# A nanobody against an AraC family transcriptional regulator

The starting design is a nanobody that sits against strands and neighbouring loops of an AraC family transcriptional regulator from Sphingomonadales. Every structure here is predicted, and every binding outcome is inferred from those models without any measurement.

Target sequence, possibly a single domain: MRIEPEAVEAMRARSAIPRARRPWLPLLNAVLSLGEGRAELLRHSERAWASVTFSGSRHSIALAFSGAEAVAAGERFIAVLPEHEFAISRQLVADAAVTAVTHELLPEPRLTVEVEMLLLEEG

Starting nanobody: QLQLVESGGGLVQAGGSMRLSCAASGTISKYAMGWHRQAPGKQRELVAKILKHYTHYDDSVKGRFTISRDNTKNTVYLQMNSLKVEDTAVYYCAAISIRSPGPDYWGQGTQVTVSS

Here is the predicted structure of the unmutated complex.
């Protein structure tokens, strides 16, 4: 299993909420897709964000890429994330940044990537 | 620190047109930009906003106002057509910090007065 048990339970709880009400599920799907299906979701948290001009949510996401093929996908993910054009209904991805990378070699290659994203509501 | 300076305001007759400019002291391509206005005795209200290719307008100005940006000149514009007396206000340019938590930046404002 590429997803930690705690993250699996969190995703299940969040997935019970209708997709139209919560933008985090389409976001996580898009992020995992950018990881080429080789990422393990370790953590996700969401907090409200607002300014005088826009409102939305800030997301902290941690991913793991285990094994040589997955590490290669993780390196591609890191390279493309800041400029990737996400298409998420009614949401603008205003910023996407890698905030931490940890590379472990034993017992197998493992790349842990932490990401911060800002989603703004259209309207 | 980003500094914003609005210009282009003044007196204009109802039905007329005016273009406001907001010159920034640095690169604006990473900022969400907006125009707000404040009429005497009223609260400041959003007029128009832009992020990358996305634009949004308050219903009261939709179809009459156009926001645009020129990243090579670090400038944001507000083209105002079919002006009405109720458009009279001080217009402020705003830049929204996206990358990290931080203050929004505001210009000093430019007065737009629409006479009948």

Numbering is sequential along each chain, with no antibody scheme, and residues are the binder's unless marked as the target's.

In CDR2, Lys49, Leu51 and Tyr54 gather around target Phe54, while framework His36 and Trp106 meet target Val52. In CDR3, Ile96 rests against target Trp49, Ile98 covers target Ala94 and Leu118, and Arg99 forms a salt bridge with target Asp95.

## S100G

With S100G in CDR3, the modelled interaction gets much weaker. Ser100 only grazes target Arg58, yet the variant cannot be placed reliably. That contact explains little; glycine may make the loop too flexible.

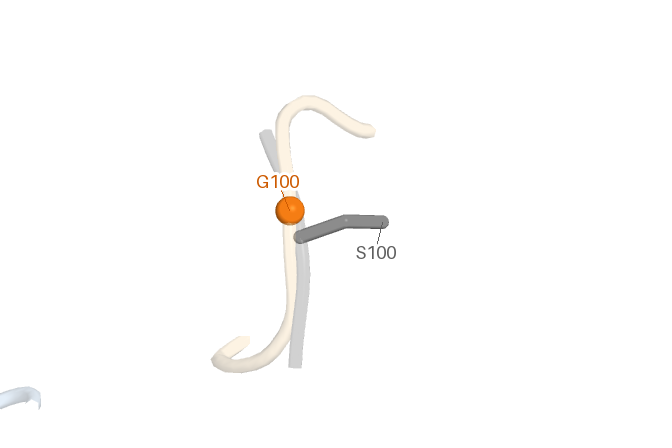
S100G, with no target residue near enough to draw; close-ups show old side chains gray, new ones orange and target residues blue. Dashes in these pictures mark polar contacts in a single prediction; a bond that most other predictions lack is treated as absent in the text.

## I96V

I96V in CDR3 is expected to enhance affinity. Valine keeps the contact with target Trp49 and trades target Thr53 for Ser51, while binder Asp104 gains contact with target Val52. The smaller side chain may let the loop settle better. This variant becomes the current lead.

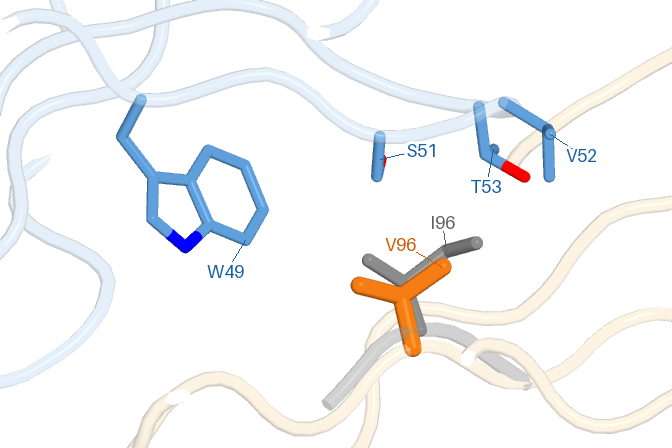
I96V, with the old binder laid onto the new pose, beside target Trp49, Ser51, Val52 and Thr53.

## I98Q

The CDR3 variant I98Q is expected to be a weaker binder. Its backbone hydrogen-bonds to target Arg58, but glutamine loses target Ala94, and binder Leu51 leaves target Phe54. A polar amide probably suits this nonpolar patch poorly.

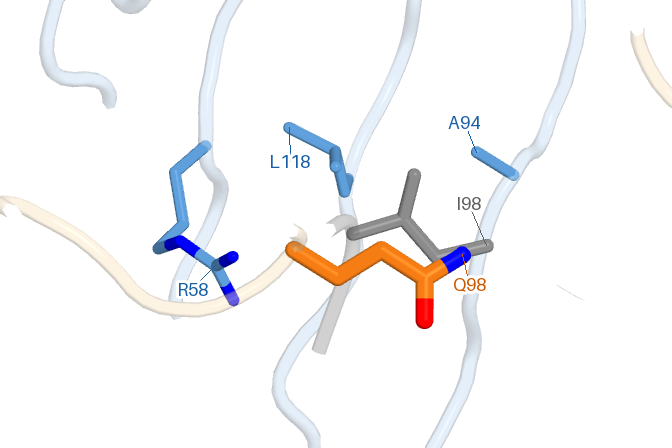
I98Q with target Arg58, Ala94 and Leu118.

## V96L

V96L is expected to reduce affinity sharply. Leucine retains target Trp49 and Ser51 and reaches target Phe54, but binder Tyr54 loses that ring and Lys49 loses its hydrogen bond to target Gly123. Branching farther from the backbone, leucine may crowd the CDR2 contacts.

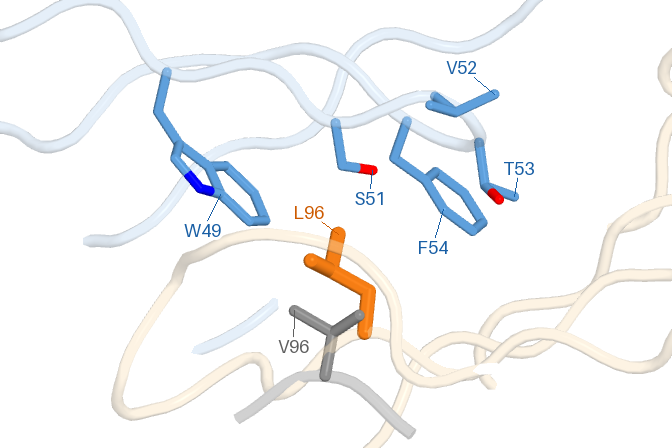
V96L with target Trp49, Ser51 and Phe54.

## I50M and R99N

Together, I50M in CDR2 and R99N in CDR3 leave predicted affinity about the same. Either residue at position 50 only brushes target Phe54. Asn99 gives up the salt bridge to target Asp95, which suggests the bridge is dispensable, unless methionine compensates. Neither replacement is kept.

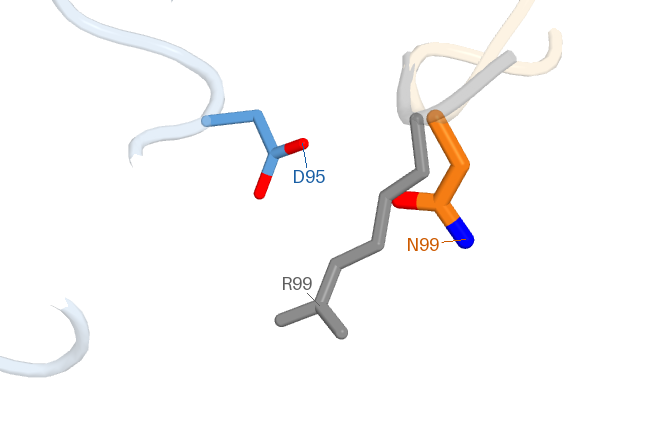
R99N with target Asp95.

## P101Q

The modelled interaction is essentially unchanged by P101Q in CDR3. Proline has no lasting contact and glutamine only skims target Trp49, so the current lead stands.

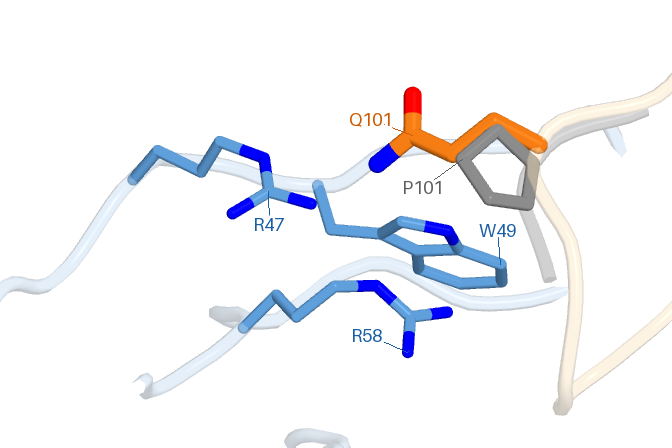
P101Q with target Arg47, Trp49 and Arg58.

## D104I

D104I, late in CDR3, makes the modelled interaction weaker. Both side chains lie against target Val52, and Arg99 even gains a backbone hydrogen bond to target Arg58. The contacts do not explain the loss.

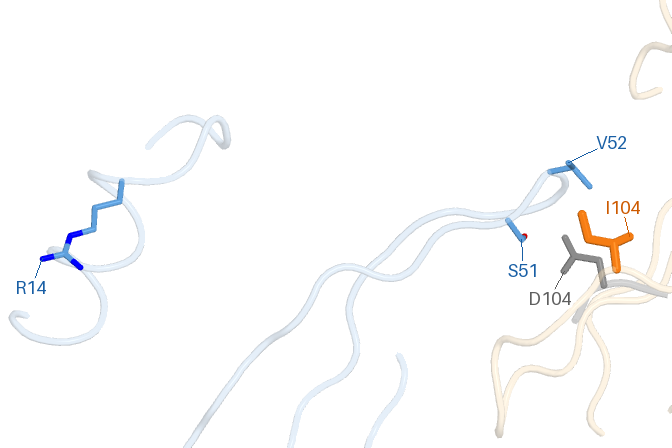
D104I with target Arg14, Ser51 and Val52.

## K30G

K30G in CDR1 is expected to leave affinity much as it is. Neither residue engages the target consistently here, and Lys30 stays.

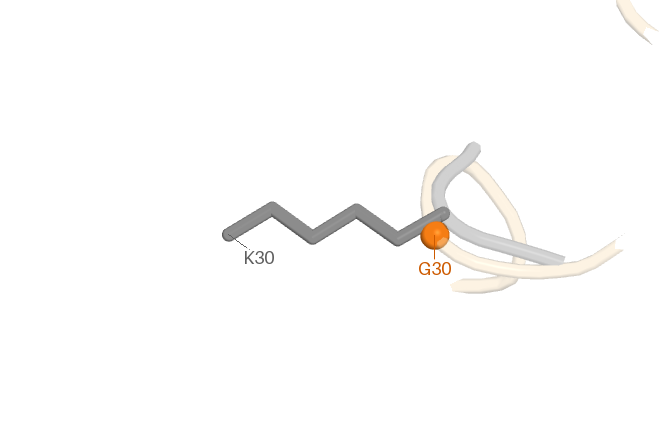
K30G, with no target residue close enough to show.

## A94T

A94T, at the base of CDR3, is expected to give a stronger binder. Like alanine, threonine only lightly contacts target Val52 and Thr53, but framework His36 gains a hydrogen bond to the backbone of target Val52. The added bulk may help seat this target loop. A94T joins the current lead.

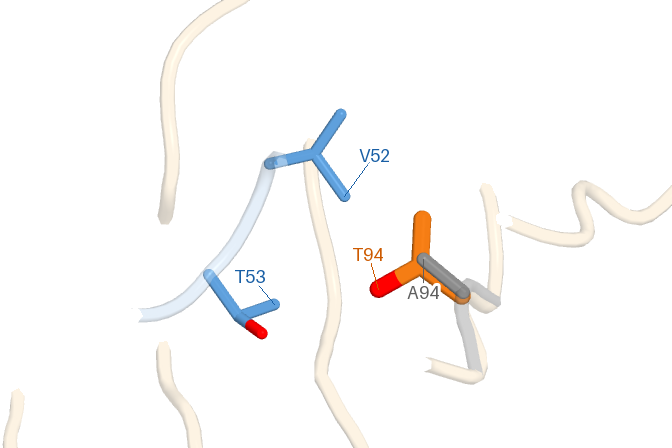
A94T with target Val52 and Thr53.

## K49T

K49T in CDR2 is expected to reduce affinity greatly. Lysine lies along target Thr53 and Phe54 and hydrogen-bonds to the backbones of target Thr53 and Gly123. Threonine is probably too short to span them, and the variant finds no dependable binding position.

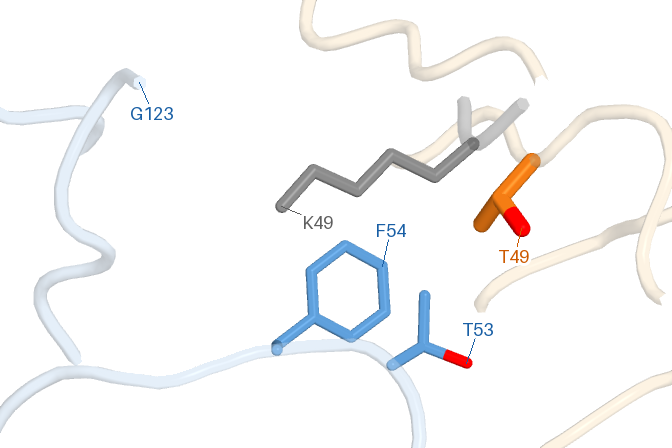
K49T with target Thr53, Phe54 and Gly123.

## K52N

Predicted affinity holds steady with K52N in CDR2. Asparagine drops lysine's hydrogen bond to the backbone of target Val93, which apparently contributes little. The replacement is not kept.

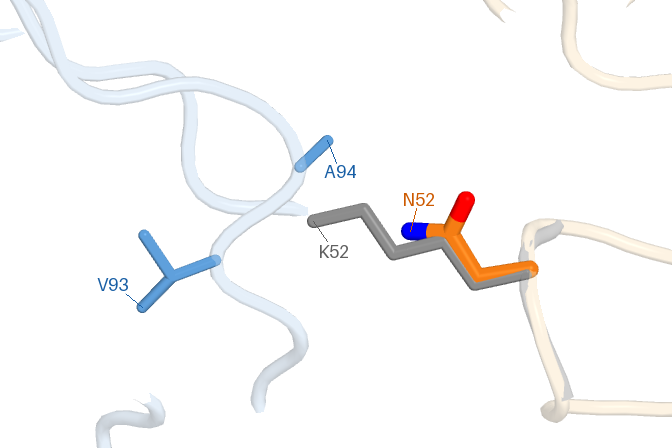
K52N with target Val93 and Ala94.

## G34N

The modelled interaction gets far weaker with G34N in CDR1. Asparagine presses against and hydrogen-bonds to target Thr53, which glycine hardly reaches. However, His36 loses its hold on target Val52, and Val96 leaves target Trp49. A side chain here seems to wedge the surfaces apart.

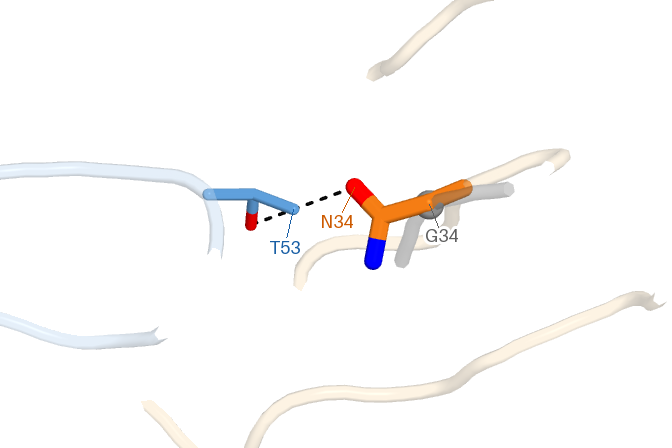
G34N with target Thr53.

## T94G

The T94G variant is expected to be a weaker binder. Glycine loses threonine's light contacts, and both His36 and Asp104 lose hydrogen bonds to the backbone of target Val52. With threonine ahead of alanine and glycine, modest bulk here appears to support neighbouring contacts.

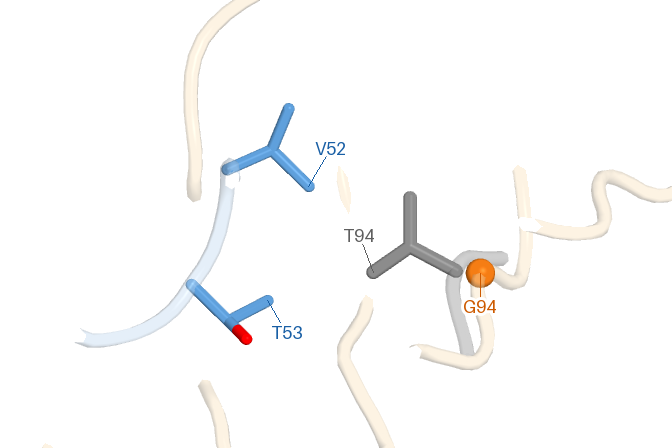
T94G with target Val52 and Thr53.

## Y54R and I98Y

Combining Y54R in CDR2 with I98Y in CDR3 makes the modelled interaction much weaker. In the current lead, Tyr54 covers target Phe54, Leu92 and Glu122, and Ile98 covers target Ala94 and Leu118. The variant has no reliable placement, and either replacement could be responsible.

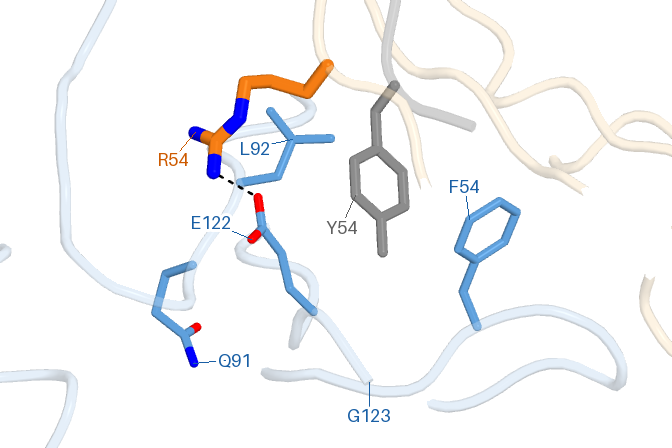
Y54R with target Phe54, Leu92, Glu122 and Gly123.

## M33I and P101D

M33I in CDR1 and P101D in CDR3 are together expected to enhance affinity. Neither original residue holds the target. Ile33 merely grazes target Thr53, whereas Asp101 forms salt bridges with target Arg47 and Arg58. Charge pairing is a plausible reason, since neutral Gln101 changes little, but neither replacement is tested alone. Both enter the current lead.

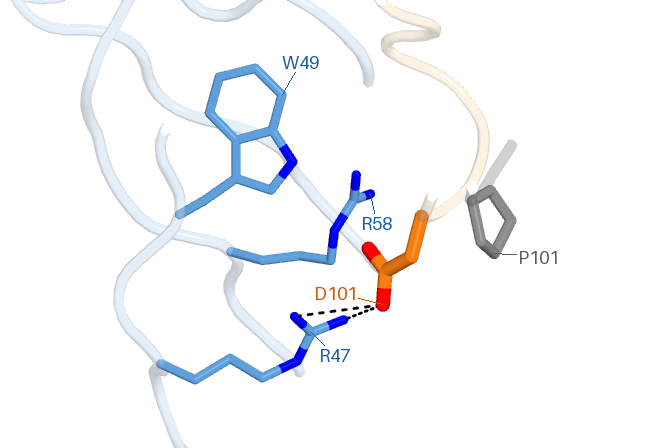
P101D with target Arg47, Trp49 and Arg58.

## L51F and Y54R

The CDR2 pair L51F and Y54R is expected to give a far weaker binder. Phe51 adds contact with target Leu120, and Arg54 forms a salt bridge with target Glu122. Yet Arg54 loses target Phe54 and Gly123, and binder Lys49 and Lys52 lose hydrogen bonds to the target backbone. The new contacts apparently cannot repay this disruption, though the two replacements' effects cannot be separated.

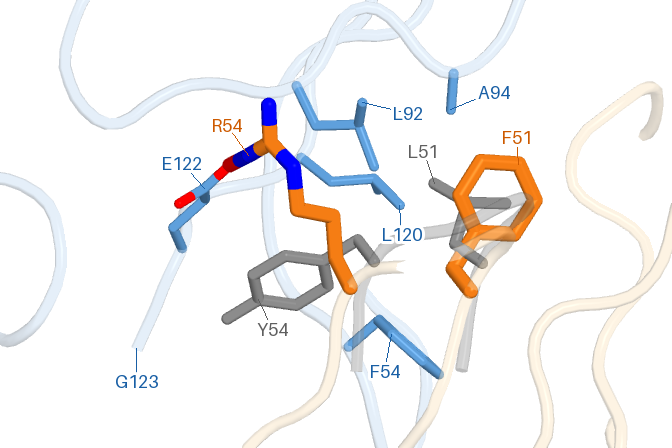
L51F and Y54R with target Phe54, Leu92, Leu120, Glu122 and Gly123.

## I98V

With I98V, the modelled interaction gets stronger. Valine retains target Ala94 and Leu118, adds target Asp95, and makes a backbone hydrogen bond to target Arg58 that isoleucine shows only in some models. Binder Lys30 also gains a salt bridge to target Asp95. A shorter nonpolar side chain may allow a closer approach, and I98V is carried forward.

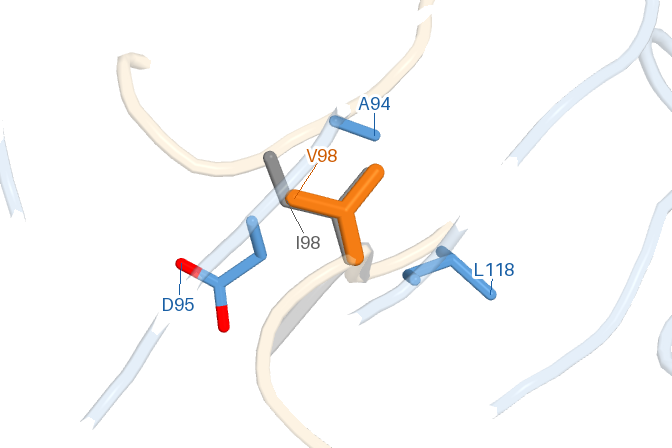
I98V with target Ala94, Asp95 and Leu118.

## R99E and S100P

R99E with S100P is expected to reduce affinity markedly. Pro100 rests against target Arg58, but Glu99 loses the bridge to target Asp95, and Asp101 loses its bridges to target Arg47 and Arg58. Charge repulsion, a loop reshaped by proline, or both could be at work.

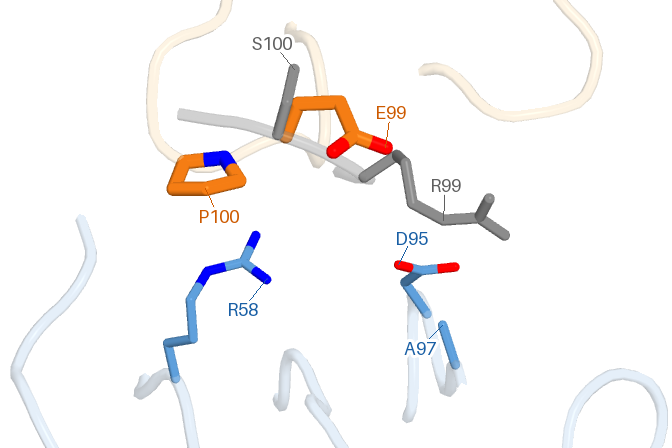
R99E and S100P with target Arg58, Asp95 and Ala97.

## R99Y

R99Y makes the modelled interaction weaker. Tyrosine still touches target Asp95 but cannot form a salt bridge, and binder Lys30 and Val98 also lose that residue. Since asparagine is tolerated alongside I50M, the ring's bulk may matter more than the missing charge.

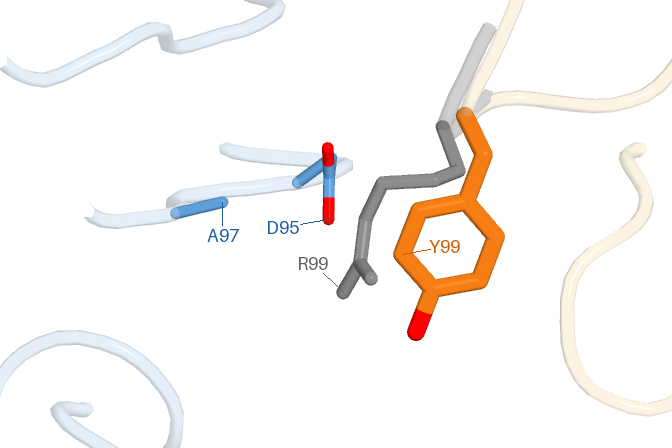
R99Y with target Asp95 and Ala97.

## The final design and what the target wants

The best design carries M33I, A94T, I96V, I98V and P101D. Its interface is confidently predicted, and it is expected to be a much stronger binder than the starting nanobody.

Final sequence: QLQLVESGGGLVQAGGSMRLSCAASGTISKYAIGWHRQAPGKQRELVAKILKHYTHYDDSVKGRFTISRDNTKNTVYLQMNSLKVEDTAVYYCTAVSVRSDGPDYWGQGTQVTVSS

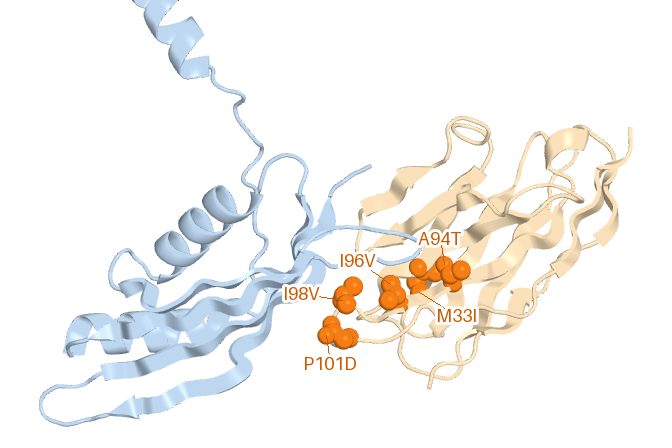
The whole final complex, with the target pale blue, the binder pale orange and side chains that differ from the start as orange spheres.

The predictions favor keeping CDR2 around target Phe54: a long Lys49 to reach the target backbone, with nonpolar Leu51 and aromatic Tyr54, although those last two are changed only in pairs. Beside target Val52 and Thr53, they favor no side chain at binder position 34, threonine at 94 and aspartate at 104.

In CDR3, compact valines do best, with Val96 against target Trp49 and Val98 against target Ala94 and Leu118. The favored design also matches charges, setting Asp101 by target Arg47 and Arg58, and binder Lys30 and Arg99 by target Asp95.

The predictions disfavor leucine at 96, glutamine at 98, tyrosine at 99 and glycine at 100. Above all, they warn against larger side chains that gain a local contact while displacing their neighbours from the target loop running from Trp49 to Phe54.